# Reading a nanobody interface, one mutant at a time

The target is a phage-related protein from Enterobacterales.

Target sequence: MRMSGGYSFTIAPQGFIKKASPIININSDGSFITNDESEGATVTRVAQGEYFIEGVLGFNSDAGWGGVDGGIEIPLDVNKQPLIWVDSEVMEDGSILVRTYHRTHPNAPKFARNDIDGYKDGDPIDIPDGRFISVRVQMPEQSIYNVRMREMEEAQKAEEECRQKEEENQDINSAPEIDN

Starting nanobody, numbered sequentially along the chain: EVQLVESGGGLVQPGGSLRLSCAASGRNYDYIRMAWYRQAPGKGRELVAGISADGDENYADSVKGRFTISRDNAKNTLYLQMNSLRPEDTAVYYCAAMVRPERDNGGDKWSYSLYWGQGTLVTVSS

Computed backbone of the complex, before any changes:
């Protein structure tokens, strides 16, 4: 089968057959940036240190990651120390509430302890100004991105089928008929 | 437990208007966010507009300038005024509420509850 338009030739090397993970970057005021894969997700700051993510189905397959980020990447200082604690709750519909808390480092040198007047370690606090958290999410099959990708794949398939039928008809019409 | 009941859906011509209502009832009175979602046939459920307890409003880009969310705190009723309706606004519209349990002396019920209504159908066609 001959392909045109380059789509089948964009079958990347074996290491790139997966799409990019859906990610949402959340800013201090609750504004957010999605990637293409997470289009349709939204974030609202519902209270100090509380960010509600909607239009998702929980964390991306990394619920068992158990390790450092658990599906959330938090901001670090220049010494690679985390600036906040995070906690999360996945609602029954898959939406996610992320809570952020002040984080200090009492065993660090004084200049690196992240002490803030009026806050103790563990107090609710917004994501630091000028920083963001990154959340890896699972998107529903009916998300804006997933629907758009399905529609593009269907249109490409229909175009290829139409071209193949035209090529078959041209071959048939060009060949001399053999009467018997 | 919170119950959400939507009303106001119906059939309307393009360019028309509808006003949706969502009455909230139950013991949980701290509604930290209420929102309208919609789901068109074959599509995912998407946020249309939301309003937080402090009055901050947010809208999907597709409805900005046409839809207005509002809340009557005395009646615990959420509204969506939909103007200049288009065929692509056709969907089942759902009310959602994110509720903090009533404070008690234990003070540590950090889990919020998310409640959904059963939806009201809006059809925009000529």
């Amino acid at each position: 089968m001959r392909m045109s338009g380059g789509y089948s030739f964009t079958i990347a090397p074996q290491g790139f057959i997966k799409k990019a993970s859906p990610i949402i970057n959340i800013n201090s005021d609750g504004s957010f940036i999605t990637n293409d894969e997470s289009e349709g997700a939204t974030v609202t700051r519902v209270a100090q240190g509380e960010y509600f993510i909607e239009g998702v189905l929980g964390f991306n397959s990394d619920a068992g990651w158990g390790g450092v980020d658990g599906g959330i990447e938090i901001p670090l200082d220049v010494n690679k120390q985390p600036l906040i604690w995070v906690d999360s709750e996945v609602m029954e519909d898959g939406s996610i509430l992320v809570r952020t808390y002040h984080r200090t480092h009492p065993n660090a040198p004084k200049f690196a302890r992240n002490d803030i007047d009026g806050y103790k370690d563990g107090d609710p606090i917004d994501i630091p100004d000028g920083r963001f958290i990154s959340v890896r999410v699972q998107m529903p099959e009916q998300s804006i991105y997933n629907v758009r990708m399905r529609e593009m794949e269907e249109a490409q398939k229909a175009e290829e089928e139409c071209r193949q039928k035209e090529e078959e008809n041209q071959d048939i019409n060009s060949a001399p008929e053999i009467d018997n | 437990e919170v119950q959400l009941v939507e009303s106001g859906g119906g059939l309307v011509q393009p360019g028309g208007s509808l006003r949706l209502s969502c009455a909230a009832s139950g013991r949980n009175y701290d509604y930290i966010r209420m929102a309208w979602y919609r789901q068109a046939p074959g599509k995912g459920r998407e946020l249309v507009a939301g309003i937080s307890a402090d009055g901050d409003e947010n809208y999907a880009d597709s409805v900005k300038g046409r839809f207005t969310i509002s809340r009557d705190n005395a009646k615990n009723t959420l509204y969506l005024q939909m103007n200049s309706l288009r065929p692509e606004d056709t969907a089942v519209y759902y009310c959602a509420a994110m509720v903090r349990p009533e404070r008690d002396n234990g003070g540590d019920k950090w889990s919020y509850s998310l409640y959904w209504g059963q939806g009201t159908l809006v059809t925009v066609s000529s």

All structures here are computed, and every verdict on binding is a prediction drawn from a modelled interface, not a measurement.

## The CDR3 and CDR1 loops

Problem: What does R100→A/Y112→G, in CDR3, do to the starting nanobody?

Solution: It underperforms in silico, so the start remains the incumbent, our best design so far. Neither molecule settles convincingly on the target, leaving no contacts to explain the difference.

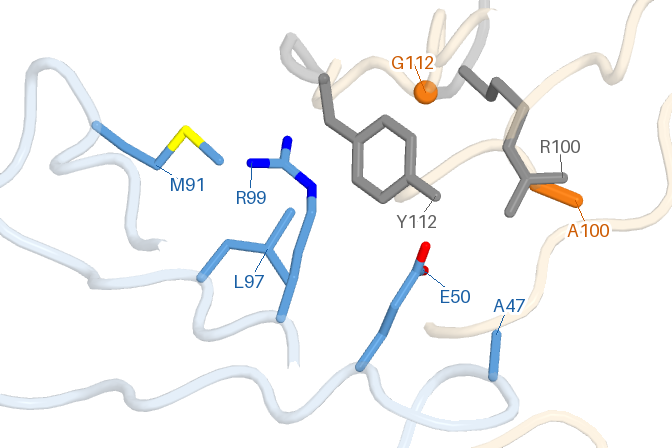
R100→A/Y112→G, with old side chains gray, new ones orange, and target A47, E50, M91, L97 and R99 blue. In every panel, a dashed line is a polar contact in that particular model; the text goes by what most predictions agree on, which may be fewer bonds.

Problem: How does R33→W, in CDR1, fare?

Solution: Predicted affinity increases greatly, and this mutant becomes the incumbent. The nanobody now adopts a credible pose, with W33 resting against target T44 and V46. A broad ring plausibly suits the methyl groups of these strand residues.

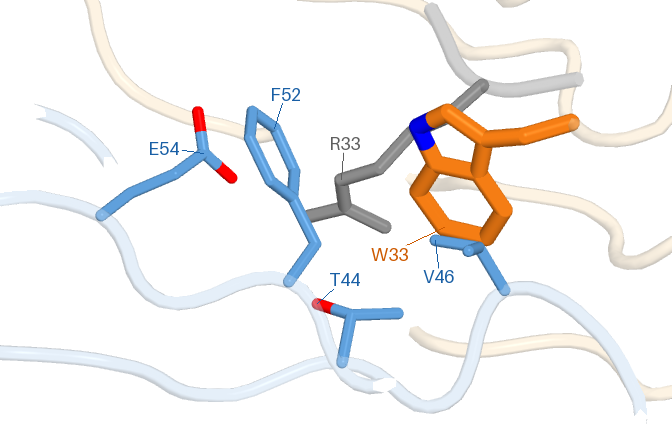
R33→W beside target T44, V46, F52 and E54.

Problem: With W33 in place, what about I32→R next door?

Solution: It is predicted to boost binding and is carried forward. I32 only grazes target V46, A47 and E50, whereas R32 forms a salt bridge with E50. The charge pair apparently outweighs a loss of packing between binder L114 and target F52.

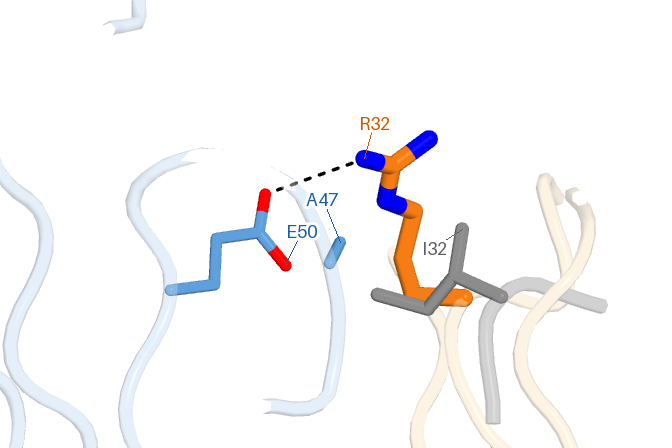
I32→R with target A47 and E50.

## CDR2 and the start of CDR1

Problem: The incumbent carries R32 and W33. What follows from S52→K in CDR2?

Solution: Predicted affinity decreases sharply. S52 brushes target V46, but with lysine the complex has no reliable arrangement. A charge may be costly so close to a nonpolar patch. Serine stays.

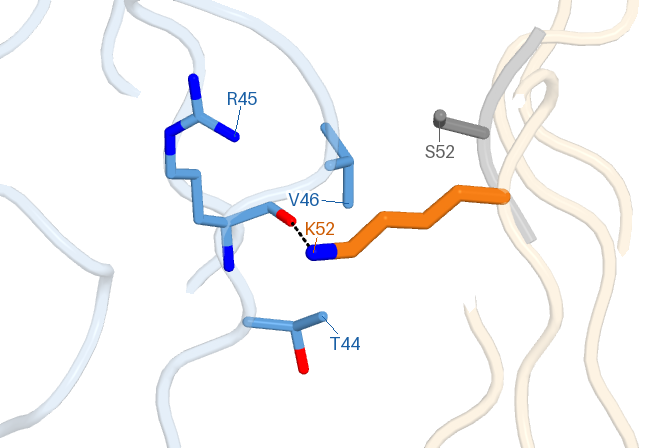
S52→K near target T44, R45 and V46.

Problem: Does N28→D, in CDR1, make a difference?

Solution: It is predicted to be tolerated, without displacing the incumbent. Neither residue keeps a lasting contact with the target, so the new charge probably has little to act on.

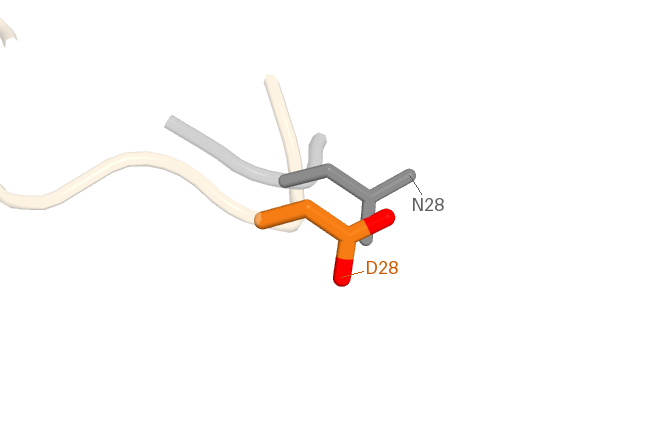
N28→D, with no target residue near enough to draw.

## Position 112 in CDR3

Problem: What happens when Y112→G is made alone in the incumbent?

Solution: It is predicted to be severely damaging and is dropped. Y112 hydrogen-bonds to target E50, lies against E50, L97 and R99, and makes a backbone hydrogen bond to target E89. With glycine, no dependable pose remains. Losing the ring and loosening the loop could both contribute.

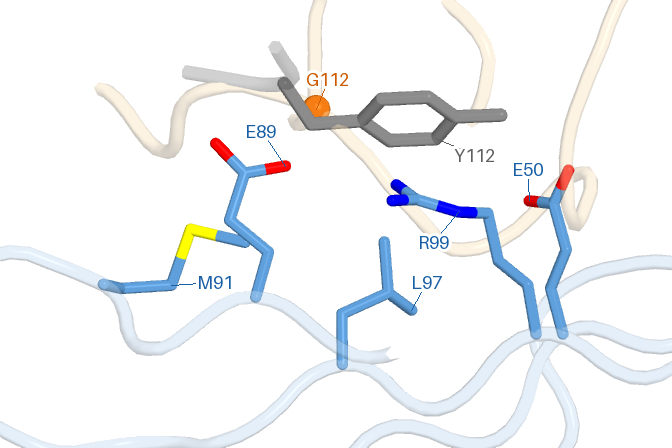
Y112→G laid onto the incumbent's pose, with target E50, E89, M91, L97 and R99.

Problem: And a larger ring, Y112→W?

Solution: This mutant underperforms badly in silico, so tyrosine stays. W112 retains the packing with target E50 and L97 and the backbone bond to E89, but loses the hydrogen bond to E50 and the contact with R99. The site seems to need tyrosine's particular shape and hydroxyl.

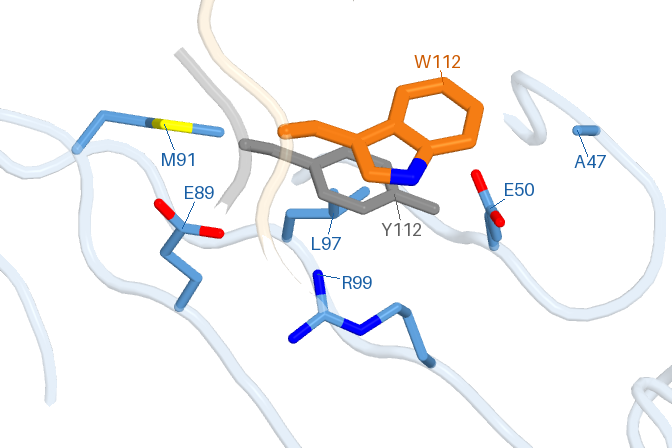
Y112→W among target A47, E50, E89, M91, L97 and R99.

## Across the three loops

Problem: What would you expect of D56→S in CDR2?

Solution: Predicted affinity is about the same, and the incumbent stands. D56 forms a salt bridge with target R45, while serine makes no persistent contact. An ion pair can be worth little, perhaps because water solvates the separated charges nearly as well.

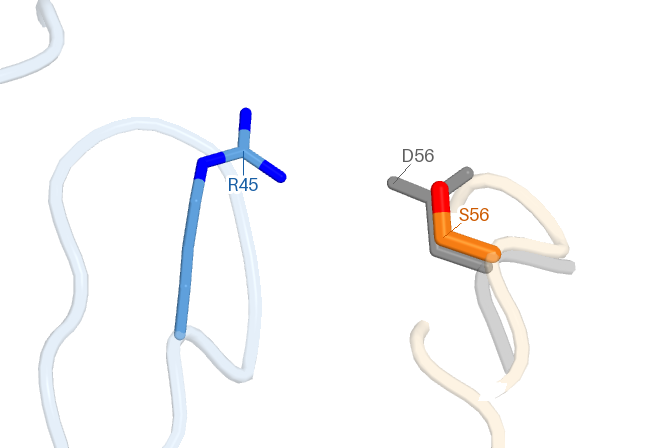
D56→S with target R45.

Problem: How does W33→Q/W110→R, spanning CDR1 and CDR3, compare?

Solution: The pair is predicted to diminish binding greatly and is set aside. In the incumbent, W33 covers target T44 and V46, and W110 makes a backbone hydrogen bond to target R99. The mutant cannot be placed with confidence. Lost aromatic surface is a possible cause, but we cannot divide the blame between the replacements.

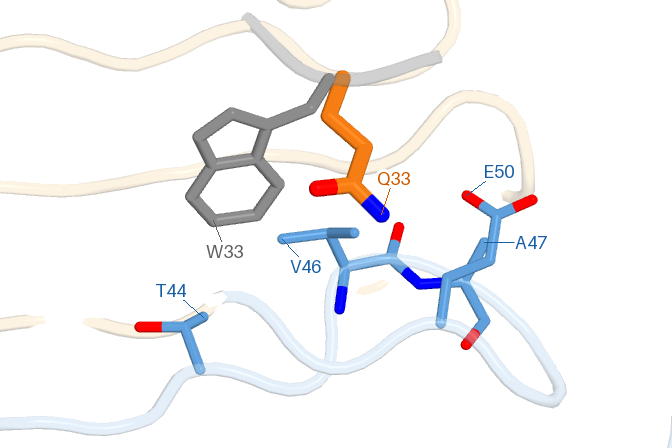
W33→Q laid onto the incumbent's pose, with target T44, V46, A47 and E50.

Problem: What of N58→H/M98→Y, in CDR2 and CDR3 respectively?

Solution: Predicted affinity decreases steeply, and neither is kept. N58 leans on target T44, and M98 nestles against target F52 and L97; the mutant has no clear binding geometry. Rigid rings may fit poorly where slimmer side chains sit, though either replacement could be responsible.

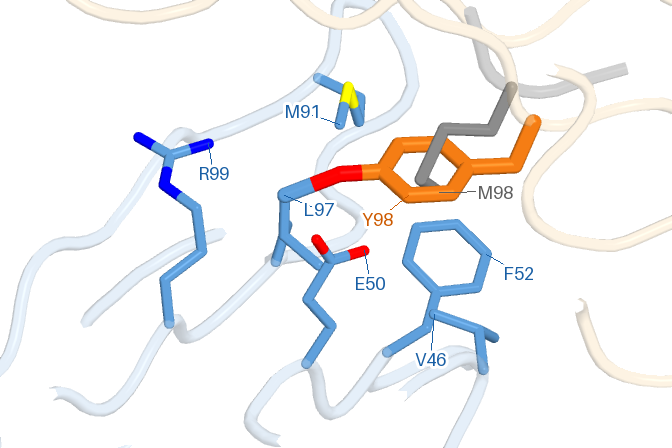
M98→Y with target V46, E50, F52, M91, L97 and R99.

## CDR1 and its neighboring loops

Problem: Suppose we make R32→Y in CDR1. What then?

Solution: It is predicted to be highly damaging, and arginine remains. Y32 packs against target A47 and E50 and hydrogen-bonds to E50, but the salt bridge is gone. Since isoleucine also trails arginine, positive charge appears to matter more here than added packing.

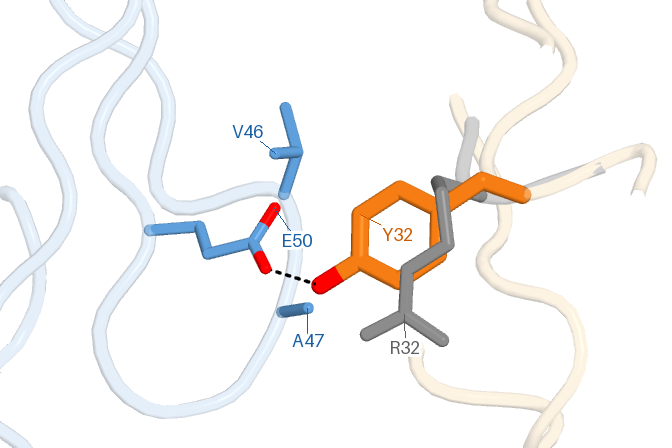
R32→Y beside target V46, A47 and E50.

Problem: How does the interface respond to W33→F?

Solution: The mutant performs about equally in silico, leaving the incumbent in place. Phenylalanine meets target T44 and V46 just as tryptophan does, suggesting that a single ring covers this patch adequately.

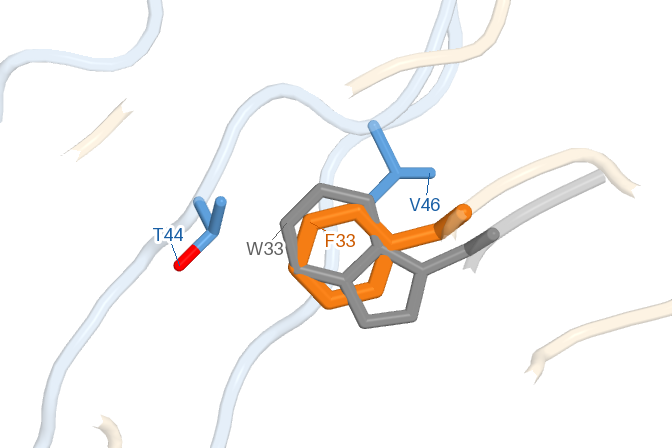
W33→F with target T44 and V46.

Problem: Where does W33→Y/L114→D, in CDR1 and CDR3, land?

Solution: It underperforms by a wide margin in silico and is discarded. The incumbent's W33 sits on target T44 and V46, and its L114 skims target F52, D93 and S95; the mutant finds no trustworthy pose. Because phenylalanine is tolerated at 33, suspicion falls on D114, which would bring negative charge near the target's acidic D93 and nonpolar F52. Still, the hydroxyl of Y33 is not tested alone.

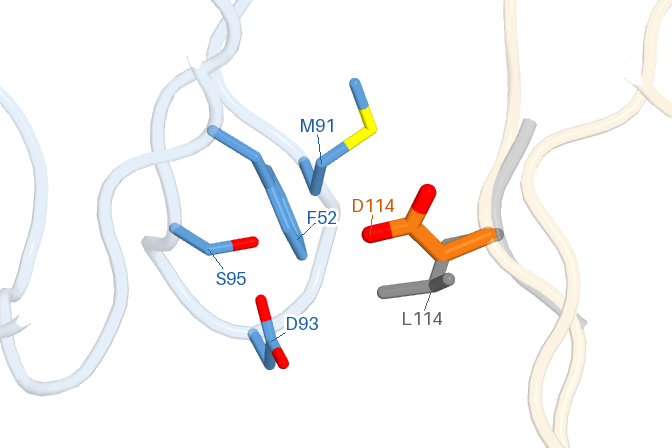
L114→D laid onto the incumbent's pose, with target F52, M91, D93 and S95.

Problem: What is the effect of W110→F in CDR3?

Solution: Predicted binding hardly changes, and W110 is retained. Its backbone hydrogen bond to target R99 gives way to glancing contacts between F110 and target E89 and R99. Neither that bond nor the larger ring seems essential.

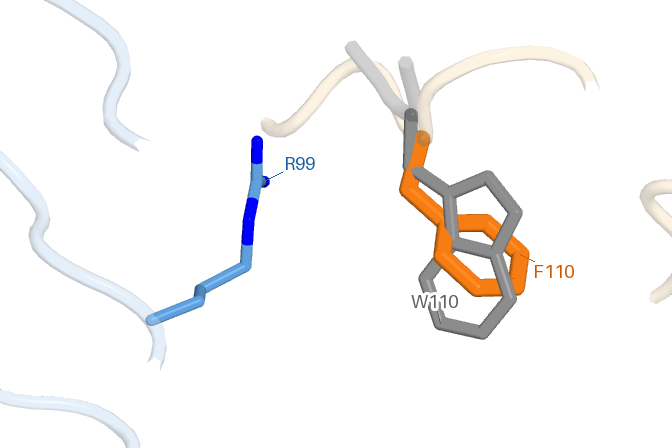
W110→F next to target R99.

Problem: What do you make of W33→R/S52→Q, in CDR1 and CDR2?

Solution: The pair is predicted to be advantageous and becomes the incumbent. Q52 packs against target T44 and V46, the patch that W33 covers and S52 scarcely reaches. R33 lies along target V46 and F52 and forms a salt bridge with target E54. Elsewhere, binder R100 gains a salt bridge to target E50, while binder D56 loses its bridge to target R45.

Recall that R33 does far worse than tryptophan in the starting background. Glutamine may take over the ring's packing role without lysine's charge, letting arginine contribute an ion pair. But R32 is also present now, and no mutant separates these effects.

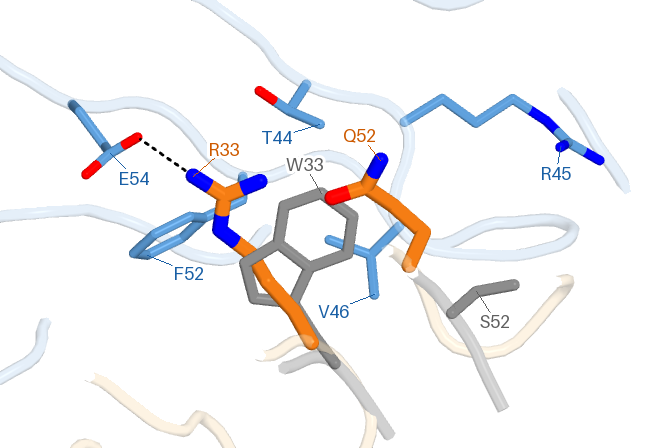
W33→R/S52→Q with target T44, R45, V46, F52 and E54.

## The whole interface

This last mutant is the best overall. With position 33 back to arginine, it differs from the start only by I32→R/S52→Q, yet far outperforms it in silico. Confidence in its modelled interface is moderate.

Final sequence: EVQLVESGGGLVQPGGSLRLSCAASGRNYDYRRMAWYRQAPGKGRELVAGIQADGDENYADSVKGRFTISRDNAKNTLYLQMNSLRPEDTAVYYCAAMVRPERDNGGDKWSYSLYWGQGTLVTVSS

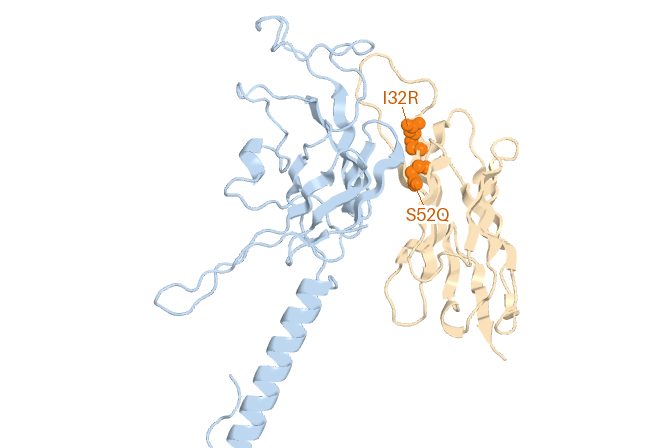
The final complex, with the target pale blue, the binder pale orange, and the side chains from I32→R/S52→Q as orange spheres.

So what does this target want? The predictions favor a binder that covers the nonpolar strand residues V46, F52 and L97 and pairs with the charges around them. Binder R32 and R100 meet target E50, and binder R33 meets target E54, which also hydrogen-bonds to framework Y37. Target T44 and V46 are served by tryptophan or phenylalanine at binder position 33 or, better, by Q52 together with R33. In CDR3, the predictions strongly favor tyrosine at 112, and the flexible M98 supplies nonpolar packing. Binder D54 also pairs with target R45, and binder K109 rests on target D87, though neither is tested.

Binder positions 28, 56 and 110 show some latitude. The predictions argue against removing the positive charge at 32, placing lysine at 52 alongside W33, and trading Y112 for glycine or tryptophan. They also disfavor W33→Q/W110→R, N58→H/M98→Y and W33→Y/L114→D, each judged only as a pair.